# Mutations in a minibinder against tRNA-specific adenosine deaminase

A tyrosine, the only aromatic residue at the site considered here, projects from a helix of tRNA-specific adenosine deaminase amid charged, polar and aliphatic neighbours. The binder is a helical protein of 70 residues. All structures and binding effects below are computed, and none is measured.

Target sequence: MDQQQIDEHFMGRALELAYQAMELDEVPVGALIVRDHQIIAAASNQRQMLKDPTAHAEMIAITQAAAAIGDWRLEKTTLYVTLEPCPMCAGAILQSRVPRVVFGASDPKAGAVTSLFQLLEDDRLNHQSEVVAGIKAEPCGRVLTDFFASKRALGKK

Starting binder: GEQDEIFDAVFEFMVRKRPRLGAIAEELVSLGDKTRKEAFEFLRSKGVSERRTRFYGFFFKQLVRFFKRR

A model of the two together, with the target as the first chain:
């Protein structure tokens, strides 16, 4: 498989996590961290479950990957996430030295990678990540649209 | 397609990890064509939580396709 096919494969796995989050009434964002073609961390948004406003999928995945590797530096990893990282998660990506980030849907209201800011490619910082945007962008955006539509669909509430 | 694979994985997880919910969902599908409102009402009548009713009722067509393939 070429790199785009690999990225689409792993984004599909991240989408499964997003739909699982939606089933639990969490905002449906899924994230994976991959090293050597193996998933070493897998997470979804858990703000409600953990009662933690910072429990975004990326934050949980980064913590899991650091534990799995035994190092705070996440060398030779790719982070896959269904929604463009917000400023908090972009900062965590930088702090953990993730070398490659692949995201699905853009976030024009809060995205810190290509939309509002370009935090992962700012030469003033001590780390930059390679960024691949738009992998499975349409289905990654649709899970969010479906989330809000499903909240309206339960009768009239 | 690709969306079918994603929903297959999500619903296989449900059947394996939540067999009572899986049986309720299978019964719902077996009753034939339904509007989303009718699917919601059935699931709630079986004690399915509001959040899961929202999910499985909203995706009722995908749920039908999943069980027909089995």
């Amino acid at each position: 498989m070429d790199q785009q096919q690999i990225d689409e494969h792993f984004m599909g796995r991240a989408l499964e996590l997003a739909y699982q989050a939606m089933e639990l009434d969490e905002v449906p964002v899924g994230a994976l961290i991959v090293r050597d073609h193996q998933i070493i961390a897998a997470a979804s948004n858990q703000r409600q479950m953990l009662k933690d406003p910072t429990a975004h999928a990326e934050m949980i995945a980064i913590t899991q990957a650091a534990a799995a590797i035994g190092d705070w530096r996440l060398e030779k990893t790719t982070l896959y996430v269904t929604l463009e990282p917000c400023p908090m998660c972009a900062g965590a990506i930088l702090q953990s030295r993730v070398p490659r980030v692949v995201f699905g849907a853009s976030d024009p209201k809060a995205g810190a990678v290509t939309s509002l800011f370009q935090l992962l490619e700012d030469d003033r910082l001590n780390h930059q990540s390679e960024v691949v945007a738009g992998i499975k962008a349409e289905p990654c955006g649709r899970v969010l649209t479906d989330f809000f539509a499903s909240k309206r669909a339960l009768g009239k509430k | 397609g690709e969306q079918d694979e994603i929903f297959d994985a999500v619903f296989e997880f449900m059947v394996r990890k939540r067999p009572r919910l899986g049986a309720i969902a299978e019964e719902l599908v077996s009753l034939g064509d339904k509007t989303r409102k009718e699917a919601f009402e059935f699931l709630r009548s079986k004690g399915v939580s509001e959040r899961r009713t929202r999910f499985y009722g909203f995706f009722f067509k995908q749920l039908v396709r999943f069980f027909k393939r089995r």

The starting design has no reliable predicted placement on the target. Mutations always refer to the binder, and each mutant is made from, and compared with, the best design so far.

## 1. E50W+R51E+R52W

With E50W+R51E+R52W in place, predicted binding is weaker than for the start. Binder helix 4 gains two bulky rings and loses two arginines, but neither design docks convincingly, so contacts offer no explanation.

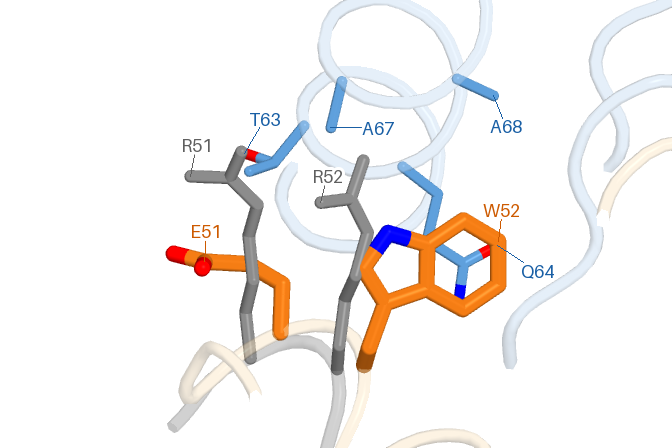
R51E and R52W near target Thr63, Gln64 and Ala67, with the old binder laid onto the new pose (old side chains gray, new orange, target blue). Dashes in these pictures mark polar contacts in a single prediction; the description keeps to bonds found in a majority of the models.

## 2. Q3E+R54A

Q3E+R54A likely disfavors complex formation, as modelled. An acid enters binder helix 1 and an arginine leaves helix 4, and the less positive binder still has no defined position.

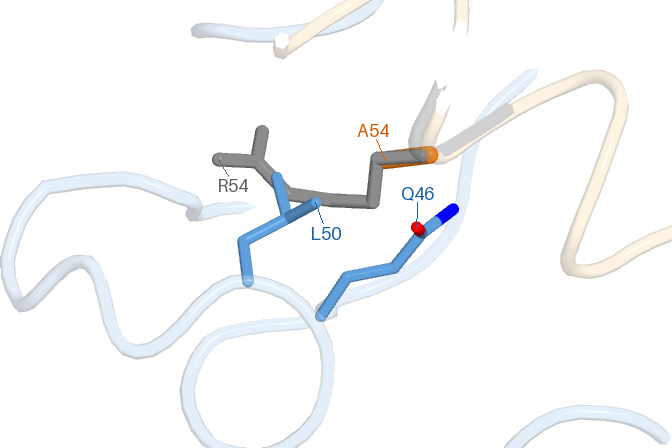
R54A near target Gln46 and Leu50, with the old binder laid onto the new pose.

## 3. Q3E+R18N+R54A

For Q3E+R18N+R54A, predicted binding goes down. Replacing a binder loop arginine with neutral asparagine does not rescue the previous pair, and placement stays uncertain.

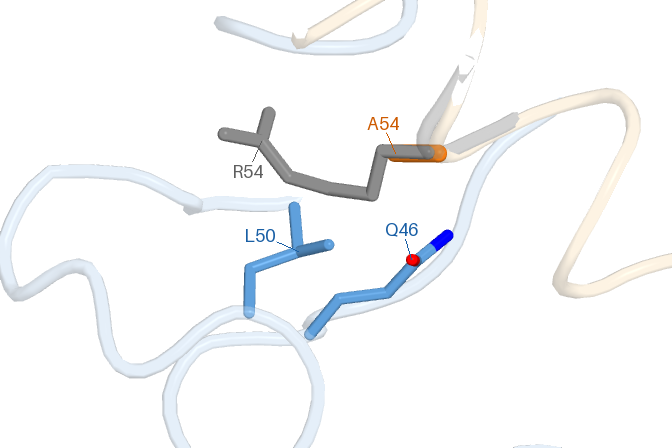
R54A with target Gln46 and Leu50, the old binder overlaid on the new pose.

## 4. F40Y+R54A

Modelling F40Y+R54A suggests poorer binding. A ring on binder helix 3 gains a hydroxyl, and again no dependable interface appears. R54A is common to three losses but is never tested alone.

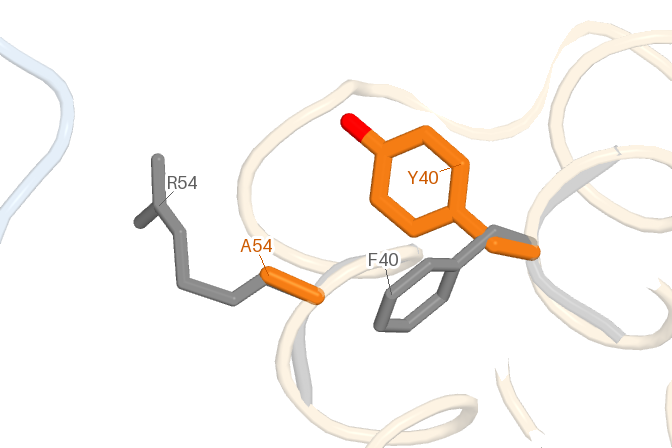
F40Y and R54A, with the old binder laid onto the new pose.

## 5. A9R

Under A9R, predicted affinity moves sharply upward. The binder now adopts a well-defined pose, in which Arg9 on helix 1 lies against target Glu16 and forms a salt bridge. Alanine has neither the reach nor the charge for this pairing, which plausibly helps fix the helix in place. A9R is carried forward.

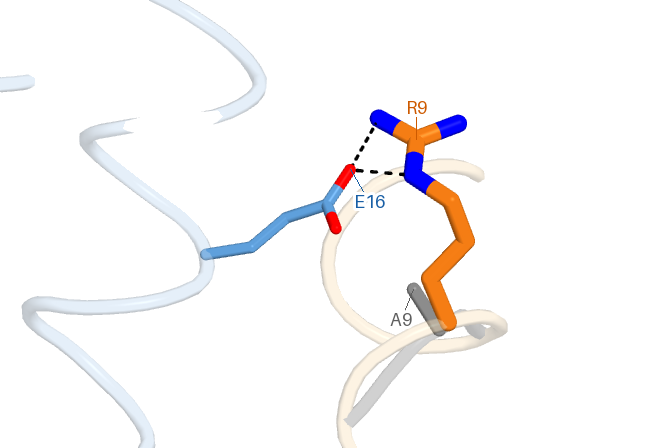
A9R beside target Glu16.

## 6. F7L+F13R+R51K

With F7L+F13R+R51K in place, computed binding is stronger. On binder helix 1, Leu7 keeps the contact with target Tyr19, and Arg13 keeps that with target Gln20, whose amide may prefer a polar neighbour. On helix 4, Lys51 touches target Asp25, where arginine also reached Leu24.

Elsewhere, binder Gln3 gains hydrogen bonds to target Tyr19 and Asp146, binder Glu2 settles against target Lys136, and binder Phe55 loses contact with Tyr19. Helix 1 may be better seated, though no single mutation can take the credit. All three are kept.

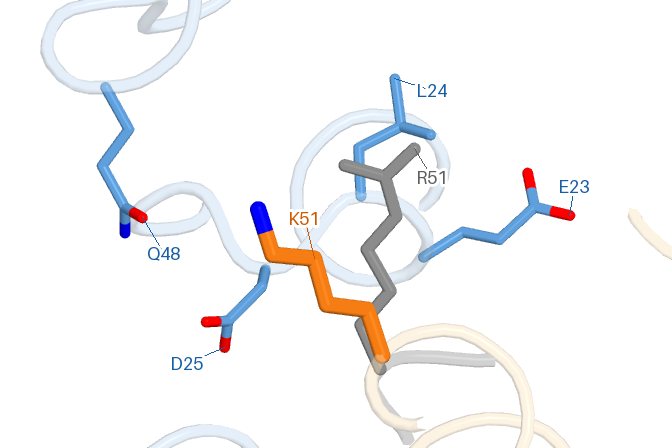
R51K near target Glu23, Leu24 and Asp25.

## 7. R9E+R13S+F59D

R9E+R13S+F59D is predicted to disfavor complex formation strongly, and the pose becomes unreliable. Binder Glu9 would face the like charge of target Glu16, and Ser13 has less reach toward target Gln20. On helix 4, aspartate replaces a ring that lay against target Tyr19, Met22 and Asp146. Repulsion and lost packing could both contribute.

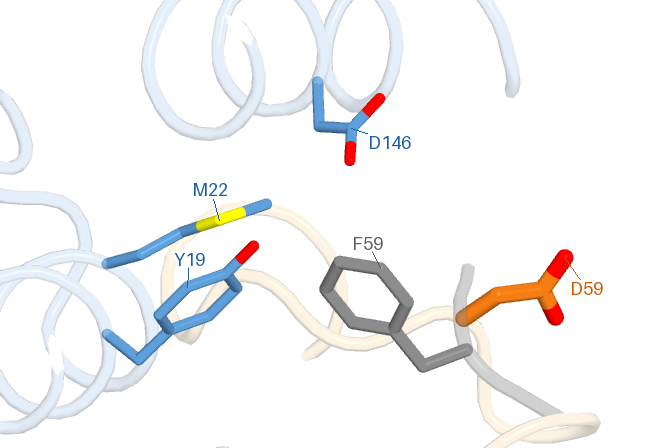
F59D near target Tyr19, Met22 and Asp146, with the mutant laid onto the earlier pose.

## 8. E2Q+R13L+R54W

For E2Q+R13L+R54W, expected binding falls steeply, and no clear placement remains. Binder Glu2 formed a salt bridge with target Lys136, and binder Arg13 touched target Gln20. Binder Arg54 paired with target Asp25 while lying along Ser150, Lys151 and Leu154. The neutral replacements can supply neither salt bridge, a likely part of the cost.

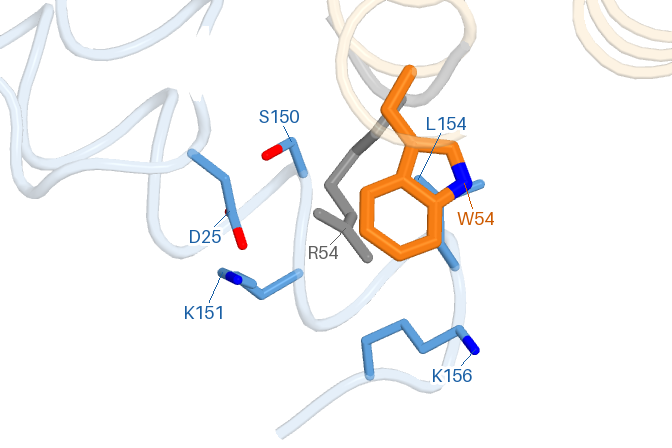
R54W among target Asp25, Ser150, Lys151 and Leu154.

## 9. R44W+F55K

Modelling R44W+F55K suggests much poorer binding, without a settled pose. Binder Arg44, on helix 3, had no lasting target contact, whereas Phe55, on helix 4, rested on target Met22 and Glu23. Putting a charge against methionine is the likelier cause, although it is not isolated.

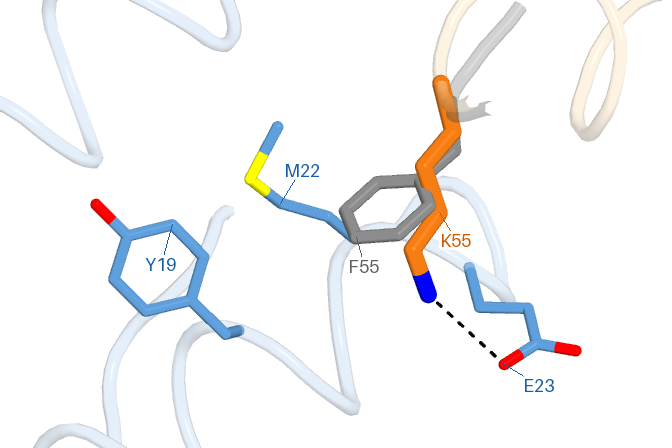
F55K near target Tyr19, Met22 and Glu23.

## 10. F55R+F58H

Under F55R+F58H, computed affinity moves far downward and docking becomes uncertain. Binder position 55 again trades its ring for a charge. Nearby, smaller and more polar histidine replaces Phe58, which covered target Asp146, Ala149, Ser150 and Ala153. Both changes probably erode the nonpolar face of helix 4.

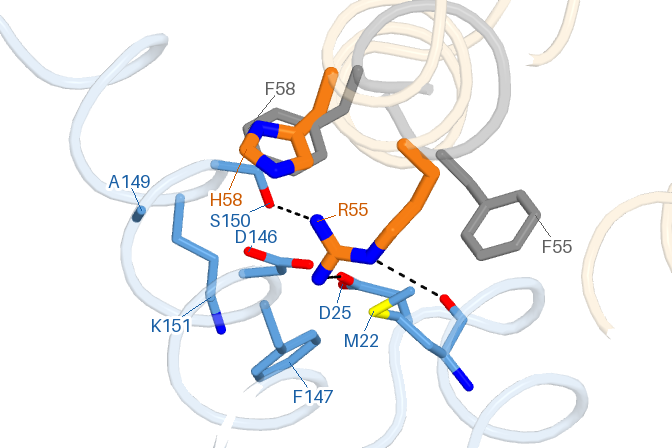
F55R and F58H near target Met22, Asp146, Ala149 and Ser150.

## 11. R9K+T53A

With R9K+T53A in place, predicted binding is stronger than for the best design so far. Binder Lys9 preserves both the packing and the salt bridge with target Glu16, so either basic residue can serve here. Position 53 on binder helix 4 makes no persistent target contact before or after. The contacts do not explain the gain, though alanine's greater helix propensity might. Both mutations are carried forward.

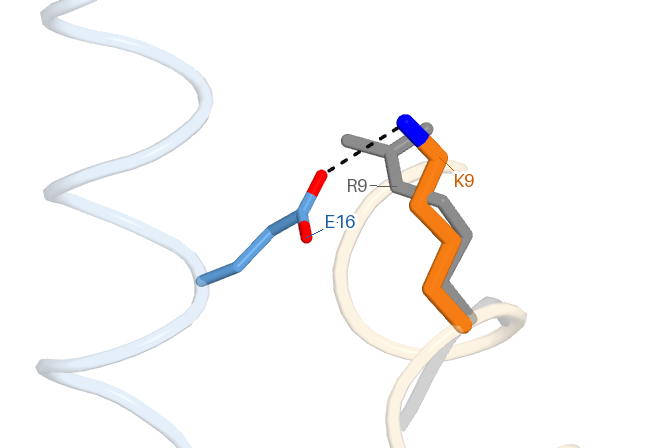
R9K beside target Glu16.

## 12. L7F+R52F+F55Y

L7F+R52F+F55Y is expected to disfavor complex formation heavily, leaving no trustworthy pose. Binder Phe52 cannot reproduce arginine's salt bridge to target Glu23, and binder Tyr55 adds a hydroxyl to the ring that met target Met22 and Glu23. Binder Phe7 fitted against target Tyr19 in mutant 5, so suspicion falls more on the helix 4 changes.

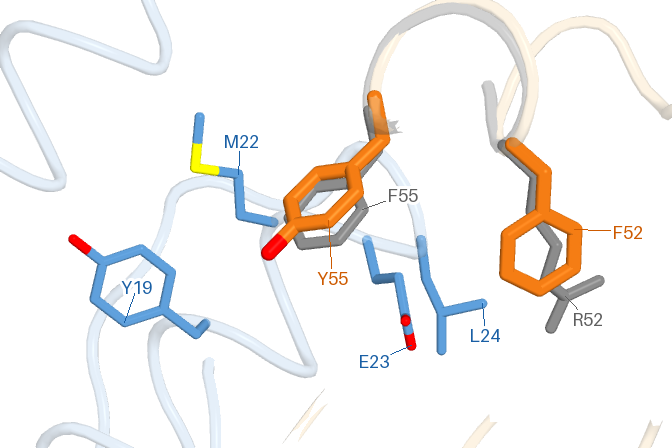
R52F and F55Y near target Tyr19, Met22, Glu23 and Leu24.

## 13. L7V+F58L+F59H

For L7V+F58L+F59H, predicted binding drops greatly and the interface loses definition. Three binder side chains shrink: position 7 against target Tyr19, position 58 against target Asp146, Ala149 and Ser150, and position 59 against target Tyr19 and Met22. Together they probably leave too little surface for close packing.

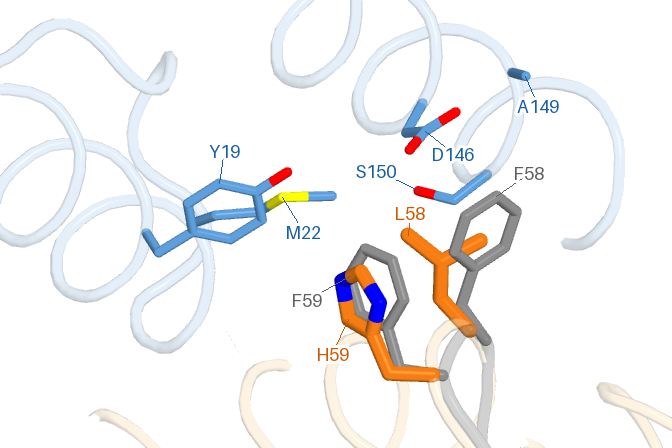
F58L and F59H near target Tyr19, Met22, Asp146 and Ala149.

## 14. E2A+I6L+F40H

Modelling E2A+I6L+F40H suggests poorer binding. Binder Ala2 gives up the salt bridge and packing with target Lys136. Binder Leu6 still meets target Leu15, Glu16 and Tyr19, and binder His40 still meets target Leu154. Target Tyr19 gains binder Val10 as a neighbour but loses Phe59. The missing ion pair is a plausible cause, as is the altered packing.

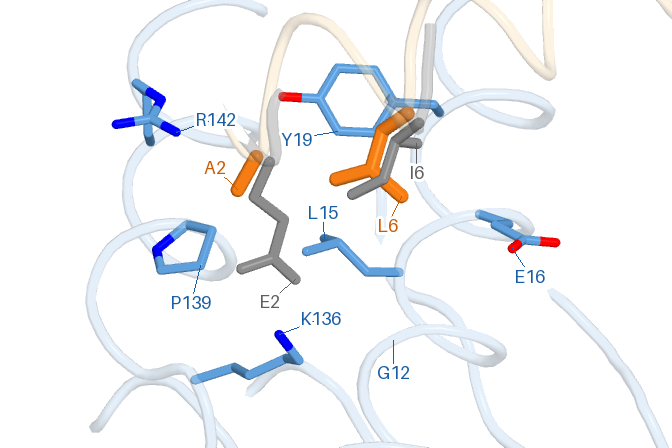
E2A and I6L near target Leu15, Glu16, Tyr19 and Lys136.

## 15. R13T+F59W

Under R13T+F59W, predicted affinity moves steeply downward. Binder Thr13 loses the contact with target Gln20. Binder Trp59 touches target Met22 and Asp146 in place of Tyr19 and Met22, so the larger ring may fit less well. A new contact between binder Arg54 and target Lys156 does not make up the difference.

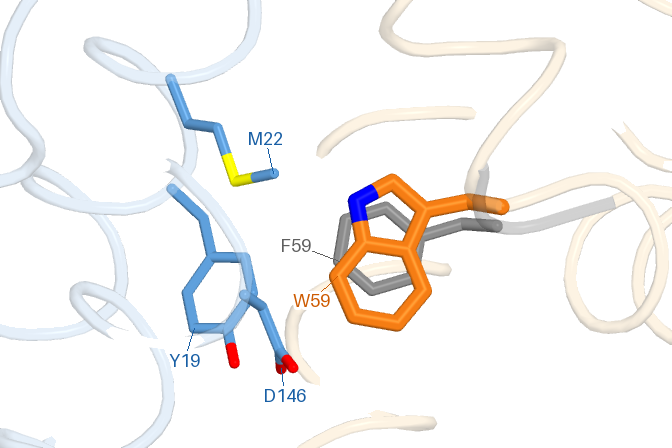
F59W near target Tyr19, Met22 and Asp146.

## 16. E2I+F55R

With E2I+F55R in place, computed binding is far weaker and the binder's position is unresolved. Isoleucine cannot form the ion pair with target Lys136, and arginine removes the ring from target Met22 and Glu23. Mutant 14 kept its pose without binder Glu2, which points toward F55R as the larger problem.

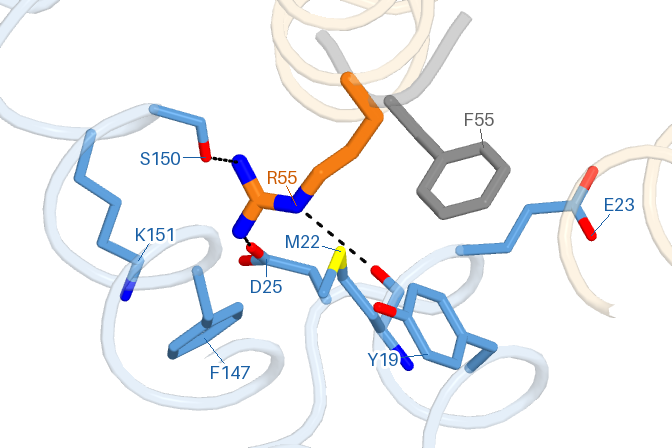
F55R near target Tyr19, Met22, Glu23 and Asp25.

## 17. K61P

K61P likely leaves complex formation about the same, as modelled. Neither residue at this position on binder helix 4 steadily touches the target. Proline usually strains a helix, but no clear penalty appears here. The mutation is not kept.

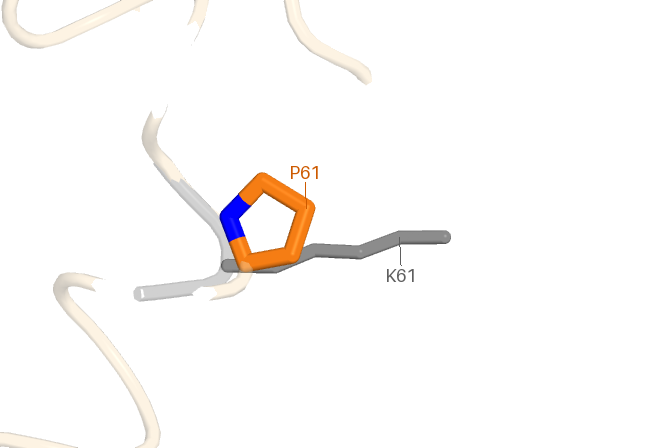
K61P in the binder.

## 18. L7I+K51Y+R52L

For L7I+K51Y+R52L, predicted binding goes down. Binder Ile7 retains the contact with target Tyr19, and binder Tyr51 touches target Leu24 and Asp25, as lysine does in the best design so far. Binder Leu52 rests on target Glu23 but cannot form the former salt bridge, the most evident candidate for the loss.

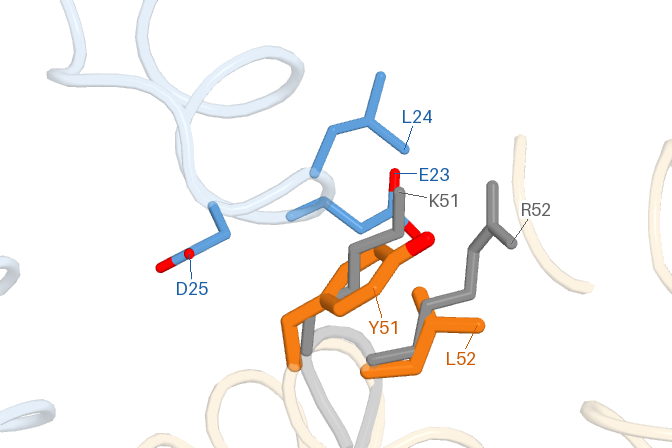
K51Y and R52L near target Glu23, Leu24 and Asp25.

## What the target wants from a binder

The best design overall is mutant 11, which differs from the start by F7L+A9K+F13R+R51K+T53A. It is predicted to bind far better, through a confidently modelled interface.

Final binder: GEQDEILDKVFERMVRKRPRLGAIAEELVSLGDKTRKEAFEFLRSKGVSEKRARFYGFFFKQLVRFFKRR

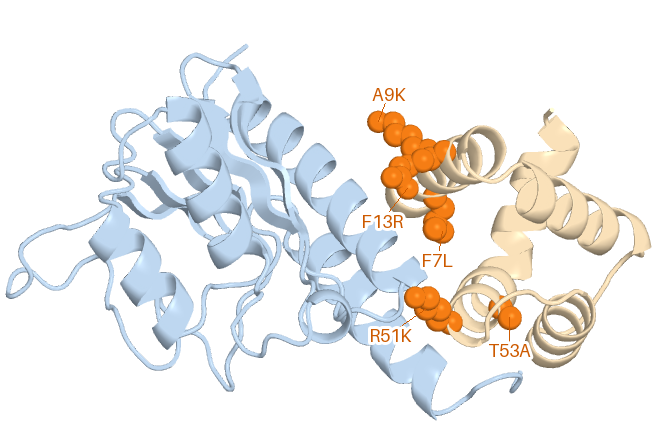
The final complex, with the target pale blue, the binder pale orange and side chains that differ from the start as orange spheres.

The predictions favor a nonpolar centre built from binder helices 1 and 4. Aliphatic Ile6 and Leu7 meet target Tyr19, while binder Phe55 and Phe59 share target Met22, and binder Phe58 covers the target helix around Ala149. At the edge, binder Phe40 touches target Leu154.

Around this centre they favor complementary charges. The best-supported choice is a long basic residue at binder position 9, facing target Glu16. Binder Arg52, Arg54 and Glu2 pair with target Glu23, Asp25 and Lys136, respectively. Binder Gln3 hydrogen-bonds to target Tyr19 and Asp146, binder Tyr56 does so to target Glu23, and the long binder Arg13 reaches target Gln20.

The predictions argue against removing or reversing the paired charges, and against making the three central phenylalanines charged, more polar, smaller or larger. These cautions come from combined mutations, so the cost of each single change remains an inference.